How does an antibody grip a surface where greasy side chains lie among charged ones? This site on a DUF2695 domain-containing protein from Nocardioides mixes leucine, methionine and aromatic rings with acidic and basic groups. Covering the nonpolar patches can pay, but any charge buried along the way needs a partner to replace the water it loses. All structures and outcomes here come from computation, not from experiment.

The target sequence: MSEMSVADEAERYLRILADPRSQPAPHECLACFVARMLPDFGCDTTLRWAQRFRDLRSPTATGLERRLGGIGGFCDCEIFLNGYRLARHLLVRDLATDELMAPDEDPACSGVRSTSTRPCANWERWARYDTW

The starting antibody Fv: VH: DVQLQESGPSLVKPSQTLSLTCSVTGDSVTSDAWSWIRKFPGNRLEYMGFVLFRGMTFYNPSLKSRISITRDTSKNQYYLDLNSVTTEDTATYYCANVSGSYWGQGTLVTVSA VL: DIVLTQSPATLSVTPGNSVSLSCRASQSVRIPLHWYQQKSHESPRLLIKYASTLASGIPSRFSGSGSGTDFTLSINSVETEDFGMYFCQQGFKILYTFGGGTKLEIK

The predicted pose of the binder on its target:
Amino acid sequence: MSEMSVADEAERYLRILADPRSQPAPHECLACFVARMLPDFGCDTTLRWAQRFRDLRSPTATGLERRLGGIGGFCDCEIFLNGYRLARHLLVRDLATDELMAPDEDPACSGVRSTSTRPCANWERWARYDTW
Amino acid sequence: DVQLQESGPSLVKPSQTLSLTCSVTGDSVTSDAWSWIRKFPGNRLEYMGFVLFRGMTFYNPSLKSRISITRDTSKNQYYLDLNSVTTEDTATYYCANVSGSYWGQGTLVTVSA
Amino acid sequence: DIVLTQSPATLSVTPGNSVSLSCRASQSVRIPLHWYQQKSHESPRLLIKYASTLASGIPSRFSGSGSGTDFTLSINSVETEDFGMYFCQQGFKILYTFGGGTKLEIK
Repeated sequence: MSEMSVADEAERYLRILADPRSQPAPHECLACFVARMLPDFGCDTTLRWAQRFRDLRSPTATGLERRLGGIGGFCDCEIFLNGYRLARHLLVRDLATDELMAPDEDPACSGVRSTSTRPCANWERWARYDTW
Repeated sequence: DVQLQESGPSLVKPSQTLSLTCSVTGDSVTSDAWSWIRKFPGNRLEYMGFVLFRGMTFYNPSLKSRISITRDTSKNQYYLDLNSVTTEDTATYYCANVSGSYWGQGTLVTVSA
Repeated sequence: DIVLTQSPATLSVTPGNSVSLSCRASQSVRIPLHWYQQKSHESPRLLIKYASTLASGIPSRFSGSGSGTDFTLSINSVETEDFGMYFCQQGFKILYTFGGGTKLEIK
């Protein structure tokens, strides 16, 4: 019965919303917020975390979904799959393989205006494939 | 040059966990998005899921209660765990980056009593 | 899920002739539609990305066209090395999905 599964998922989502971790920090950017929510709470194939950020910090940013779709971000994980990656200067070199990798600890958000929905300086656009 | 190689058992009993390793050379496991894809008898391909930087994951909803994709950056490997397998999980399993530019050779896993 | 329907299921061709393979999506996938070749006992090989962009190292006799729901892979002057399976894949929205494939075989 898919109806019970839907009802159970909605209750879990409401419990997450009560979790203090589901609040953007002051001056935290959208990308840093979504990036920390995904490991803990997952992607449900929608932009729910990007939209929560917008609703809490910049409710007048009604063009957010269109802008994210323009970079291939139709769900929260696609924001990073297709849109943004960690800036190169924040990567660390693995001494064993001599390759660049993400740091063990997440870099602190470098900050944005409180009403901004743009990524902070920690993020850069992918140039992997350029059409959506 | 980037190369991917699957390793793990070729035979798994029903109800057990299928565990596979993908070894990546020529690129860091943290620099791309890495996926597992399987091909069933009869040539049907199924996208199982992927892992991104920081360990973010997406799982095929039909598998989400049974699947786990993880990585070990120190070994430059990523992994598939598929719990509670049945004979319907018999397939050739591939690791690949999400863009599809690089694929492993594939490993046939048979689920049989 | 976005369903991709490939036709024909099997296509027999004499080397030197040209062929076209069809992939139709159950809803628009805009441009992120990719084509793969898989020969016997080999892994898939990316041929065309984003509907029409030739992947690195792929011969120019391969080409792709289409957008939205209707896509075509064309092989101009088929060579003996081209026989095998061809799959389309949408990369527009997760869950990413594959078509059922077209087998290209010698006539």

Numbering runs sequentially along each chain. Antibody residues are labelled heavy-chain or light-chain, and all others belong to the target. Each mutant is built on the running best and compared with it.

The first mutation is heavy-chain Ser31→Ile, in CDR-H1, where the serine has no steady contact with the target. This variant is predicted to bind better. The isoleucine lies against Leu91 and Met101, probably filling a nonpolar patch that serine is too small and polar to use. Despite a lost hydrogen bond between light-chain Tyr96 and Glu78, the mutant becomes the running best.

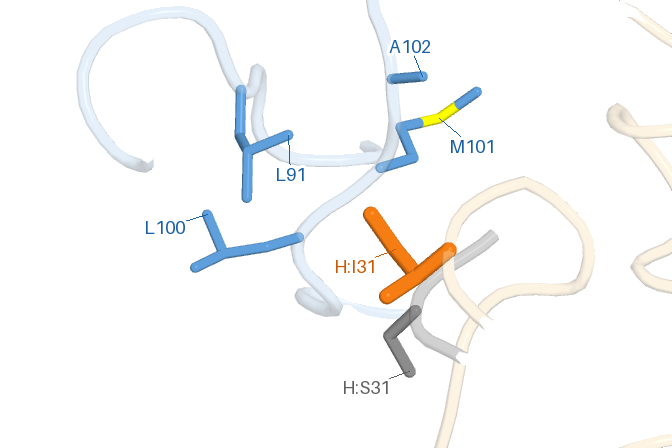
Heavy-chain Ser31→Ile near target Leu91, Leu100, Met101 and Ala102, with the old side chain gray, the new one orange and target residues blue. In every panel, a dashed line is a polar contact in that particular model; the text follows the consensus of the predictions, so the two can differ.

Heavy-chain Ser99→Gln changes a CDR-H3 residue that only grazes Arg128 and Tyr129. As far as predicted binding goes, it is neutral. Glutamine hydrogen-bonds to Asn82 and the Leu81 backbone, but such bonds may only repay the cost of shedding water. The running best stays.

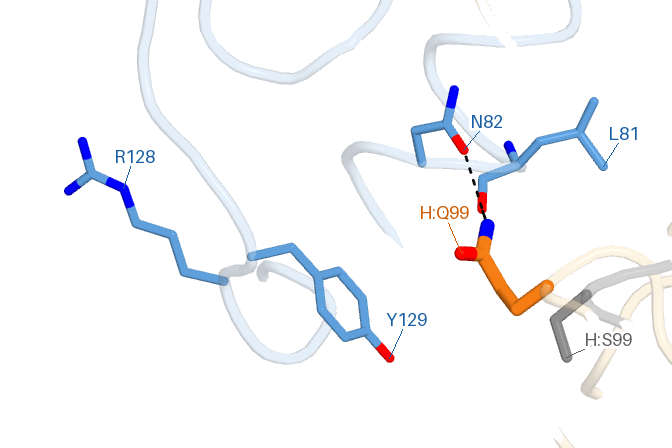
Heavy-chain Ser99→Gln with target Leu81, Asn82, Arg128 and Tyr129.

The next mutant pairs heavy-chain Thr30→Asp with heavy-chain Phe53→Lys. The threonine rests on Ala102 and hydrogen-bonds to its backbone, while the phenylalanine, in CDR-H2, sits against Ala35, Phe80 and Trp123. The computed verdict is greatly reduced binding, and the model finds no reliable placement for the antibody. Putting a charge where an aromatic ring nestled is plausibly costly, though either mutation could be responsible.

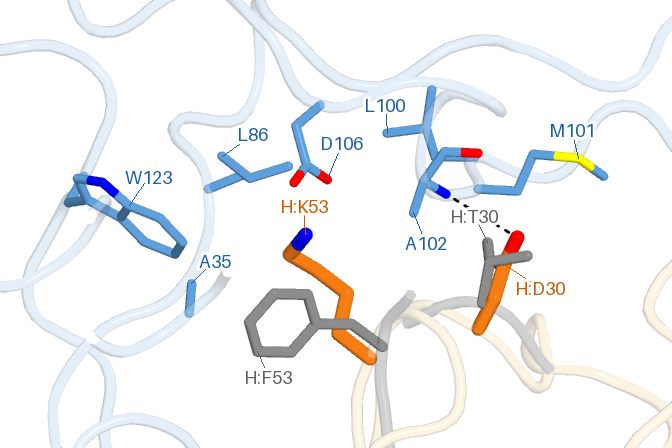
Heavy-chain Thr30→Asp and Phe53→Lys with target Ala35, Met101, Ala102 and Trp123.

Heavy-chain Arg54→Ser comes with light-chain Tyr96→Leu. The arginine forms a salt bridge with Asp106, and the tyrosine, in CDR-L3, brushes Leu81. The predicted effect on binding is severely detrimental, again leaving the docking uncertain. Serine cannot replace the ion pair, but the two mutations cannot be judged separately.

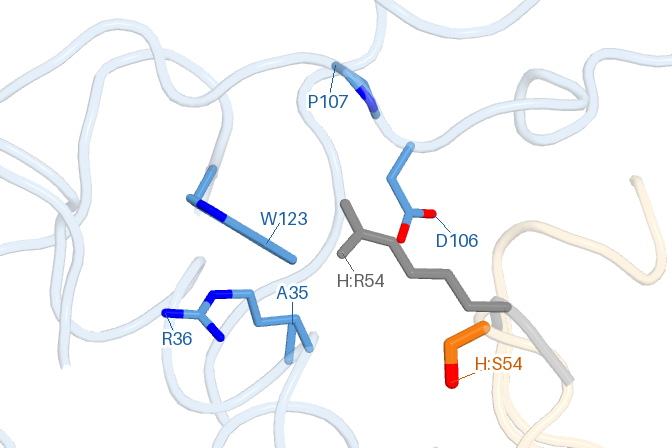
Heavy-chain Arg54→Ser with target Ala35, Arg36, Asp106, Pro107 and Trp123.

Heavy-chain Arg54→Asp alters the same partner of Asp106, alongside light-chain Tyr50→Asn and Lys93→Arg. The tyrosine lies against Tyr129 and Trp132, and the lysine covers Phe74 while making a backbone hydrogen bond to Glu78. Introduced together, these mutations impair predicted binding. The aspartate touches Pro39 and forms no salt bridge, the asparagine barely reaches Asp130, and the arginine only skims Thr45 and Glu78. Losses at all three positions may contribute, and the running best is unchanged.

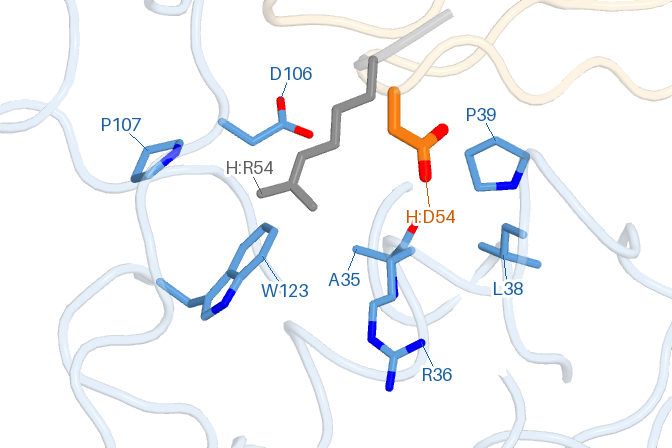
Heavy-chain Arg54→Asp with target Arg36, Leu38, Pro39 and Asp106.

Heavy-chain Ser28→Thr adds a methyl group to a CDR-H1 residue that contacts Met101. The variant is predicted to bind far worse. Yet threonine keeps that contact, adds one with Glu99 and hydrogen-bonds to the Leu100 backbone. The contacts do not explain the drop, so even a conservative mutation needs checking.

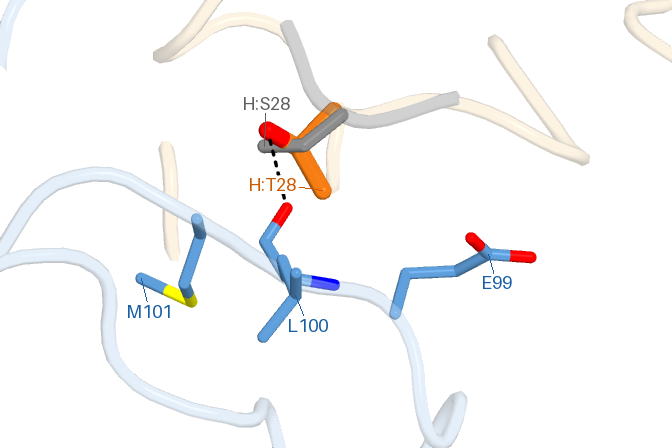
Heavy-chain Ser28→Thr with target Glu99, Leu100 and Met101.

Light-chain Leu95→Trp enlarges a CDR-L3 side chain that leans on Thr45. For modelled binding, the mutation is neutral. Tryptophan finds no lasting contact, while neighbouring light-chain Tyr96 regains its hydrogen bond to Glu78. Losses and gains may cancel, and the leucine is kept.

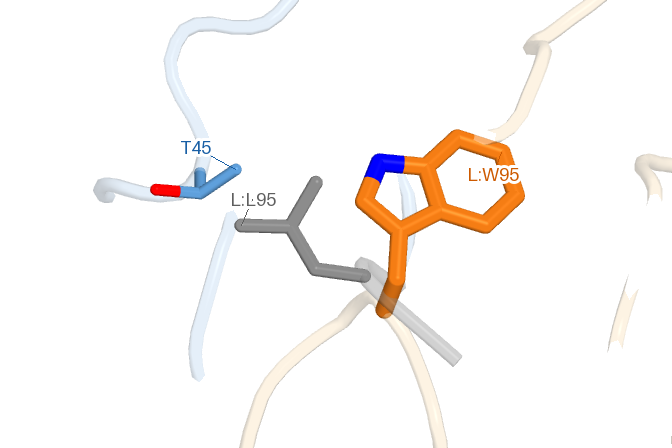
Light-chain Leu95→Trp with target Thr45.

Heavy-chain Ser99→Arg returns to the serine at the fringe of Arg128 and Tyr129. The verdict is essentially unchanged predicted binding. Arginine stretches along Asp130, Thr131 and Trp132 and hydrogen-bonds to the backbones of Leu81 and Asp130. As with glutamine, extra contacts bring no clear gain, perhaps because immobilizing a long polar side chain has its own price. Serine stays.

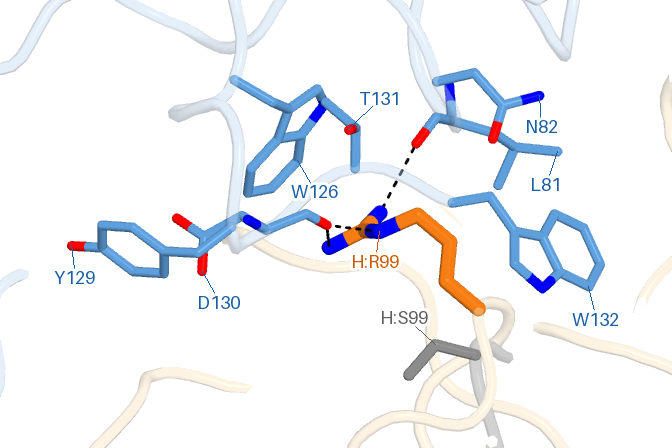
Heavy-chain Ser99→Arg with target Leu81, Asp130, Thr131 and Trp132.

Heavy-chain Phe53→Lys is now combined with heavy-chain Phe58→Gly. The first ring meets Ala35, Phe80 and Trp123, and the second meets Thr45. The computed effect on binding is strongly detrimental, with no trustworthy model of the complex. Both mutants carrying this lysine fare very poorly, which suggests that the ring matters, although neither isolates it.

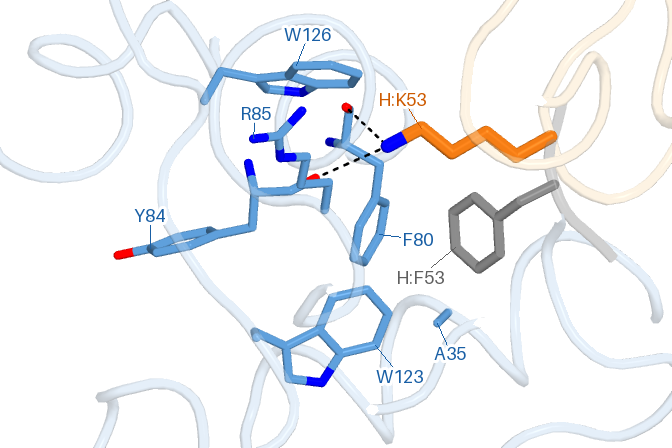
Heavy-chain Phe53→Lys with target Ala35, Phe80, Tyr84 and Trp123.

Heavy-chain Asp27→Glu, Thr30→Ile and Ala33→Asp all fall in CDR-H1. The aspartate lightly touches Glu99, the threonine holds the Ala102 backbone, and the alanine just reaches Leu81. In combination they sharply impair predicted binding. The glutamate has no steady partner, and the new isoleucine contacts Met101 and Ala102 without the hydrogen bond. The new aspartate forms salt bridges with Arg85 and Arg128, but it also presses a charge against Leu81. Meanwhile heavy-chain Ile31 loses Leu91 and Met101, so the ion pairs may come at the expense of the loop's nonpolar fit.

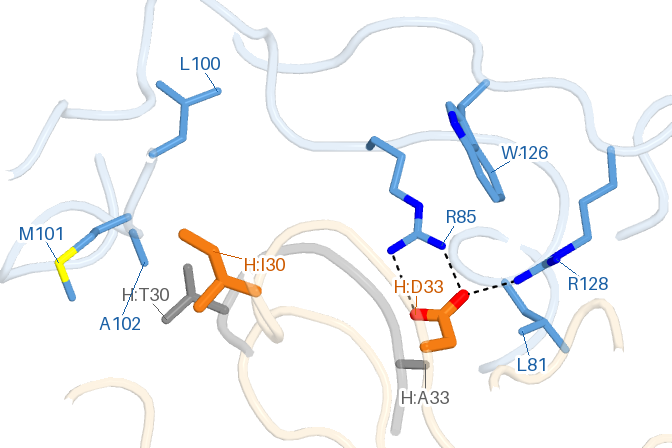
Heavy-chain Thr30→Ile and Ala33→Asp with target Leu81, Arg85, Met101, Ala102 and Arg128.

Heavy-chain Asp27→Asn is paired with heavy-chain Met56→Val. The aspartate sits at the edge of Glu99, and the methionine, in CDR-H2, spans Leu38, Pro39 and Cys77. This variant is expected to bind better. Valine retains Leu38 and Pro39, while heavy-chain Phe50 and Leu52 take over the contact with Cys77. Asparagine makes only glancing contacts but removes a negative charge near Glu99. A snugger fit, reduced repulsion or both could account for the gain, and the pair enters the running best.

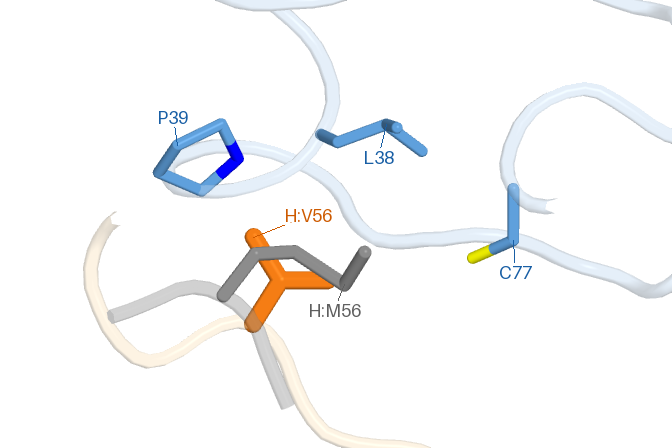
Heavy-chain Met56→Val with target Leu38, Pro39 and Cys77.

The next mutant carries light-chain Ile31→Asn, in CDR-L1, with light-chain Tyr50→Ile and Thr53→Phe, in CDR-L2. The original isoleucine has no steady contact, the tyrosine now hydrogen-bonds to Asn82, and the threonine rests on Tyr129. For predicted binding, the combination is beneficial. The new isoleucine and light-chain Pro32 both settle against Trp132, whereas the asparagine and phenylalanine only brush the target. Better nonpolar cover of the tryptophan is a plausible reason, though no single mutation can be credited. All three are carried forward.

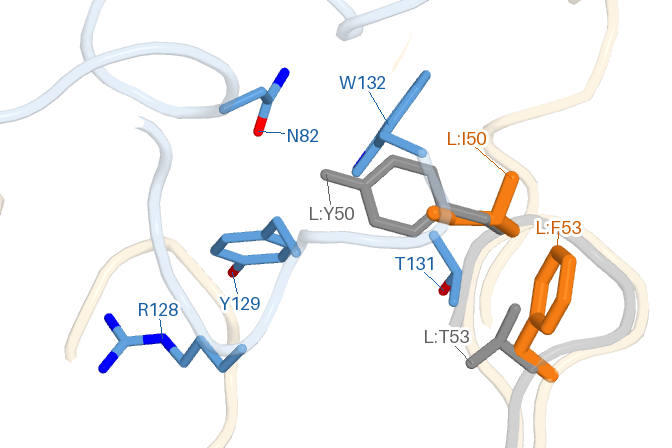
Light-chain Tyr50→Ile and Thr53→Phe with target Asn82, Tyr129, Thr131 and Trp132.

Heavy-chain Phe58→Tyr joins light-chain Ile50→Tyr and Ile94→Ala. The phenylalanine contacts Thr45, and light-chain Ile50 contacts Trp132. Light-chain Ile94 fits among Thr45, Cys75, Cys77 and Glu78, with a backbone hydrogen bond to the last. The modelled verdict is reduced binding. The heavy-chain tyrosine keeps Thr45, but the light-chain tyrosine loses Trp132 and alanine retains only a faint touch on Thr45. Giving up both isoleucines' packing is the likely cost, and the running best stands.

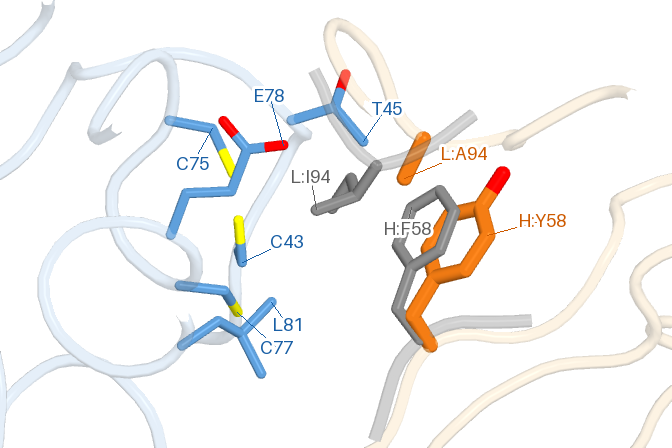
Light-chain Ile94→Ala and heavy-chain Phe58→Tyr with target Thr45, Cys75, Cys77 and Glu78.

Light-chain Gly91→Asp and Leu95→Pro alter CDR-L3, where the glycine lies at the margin of Glu78 and the leucine leans on Thr45. The predicted effect on binding is highly detrimental. Aspartate forms a salt bridge with Arg128 and a hydrogen bond with Tyr129, but the antibody shifts, and light-chain Arg30 and Pro32 lose Phe74. Proline makes no steady contact. Replacing glycine or introducing proline can reshape a loop, and either may be at work here.

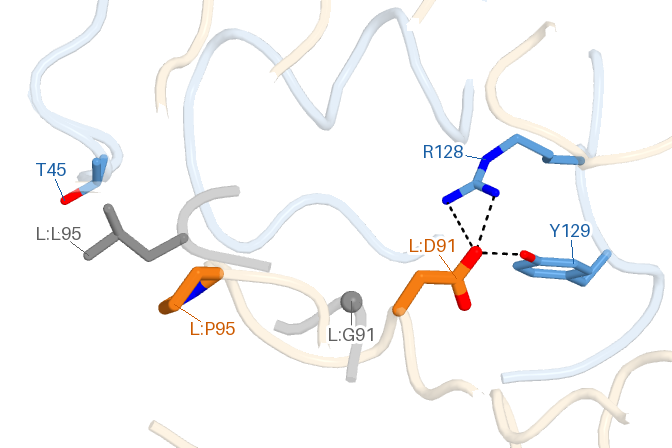
Light-chain Gly91→Asp and Leu95→Pro with target Thr45, Arg128 and Tyr129.

The best design overall carries heavy-chain Asp27→Asn, Ser31→Ile and Met56→Val with light-chain Ile31→Asn, Tyr50→Ile and Thr53→Phe. It is predicted to bind far better than the starting antibody, with a confidently modelled interface.

Its sequence: VH: DVQLQESGPSLVKPSQTLSLTCSVTGNSVTIDAWSWIRKFPGNRLEYMGFVLFRGVTFYNPSLKSRISITRDTSKNQYYLDLNSVTTEDTATYYCANVSGSYWGQGTLVTVSA VL: DIVLTQSPATLSVTPGNSVSLSCRASQSVRNPLHWYQQKSHESPRLLIKIASFLASGIPSRFSGSGSGTDFTLSINSVETEDFGMYFCQQGFKILYTFGGGTKLEIK

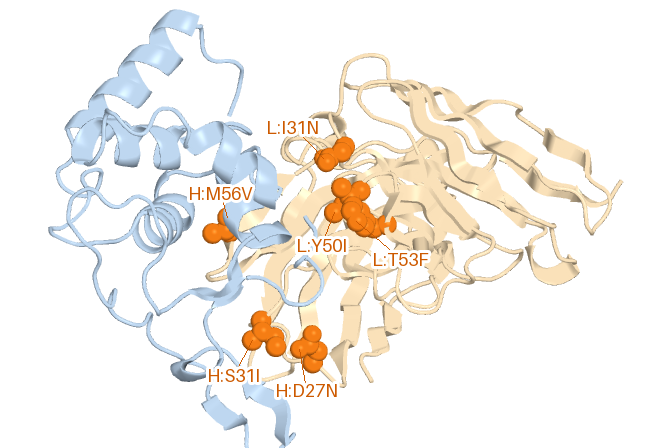
The whole final complex, with the target pale blue, the antibody pale orange and side chains that differ from the start shown as orange spheres.

For this target, the predictions favor well-fitted nonpolar side chains supported by a few polar anchors. The clearest case is heavy-chain Ile31 against Leu91 and Met101. Evidence from combined mutations supports an aromatic ring at heavy-chain 53 for Ala35 and Phe80, and a compact hydrophobe at heavy-chain 56 for Leu38 and Pro39. It also supports isoleucine at light-chain 50 for Trp132 and at light-chain 94 for the patch around Cys75 and Cys77. The polar anchors to keep are heavy-chain Arg54, paired with Asp106, and heavy-chain Thr30, bonded to the Ala102 backbone.

The predictions prefer serine to threonine at heavy-chain 28 and offer no clear reward for larger residues at heavy-chain 99 or light-chain 95. They argue against trading nonpolar packing for charge: both mutants that gain a salt bridge to Arg128 lose established contacts elsewhere and are predicted to bind far worse.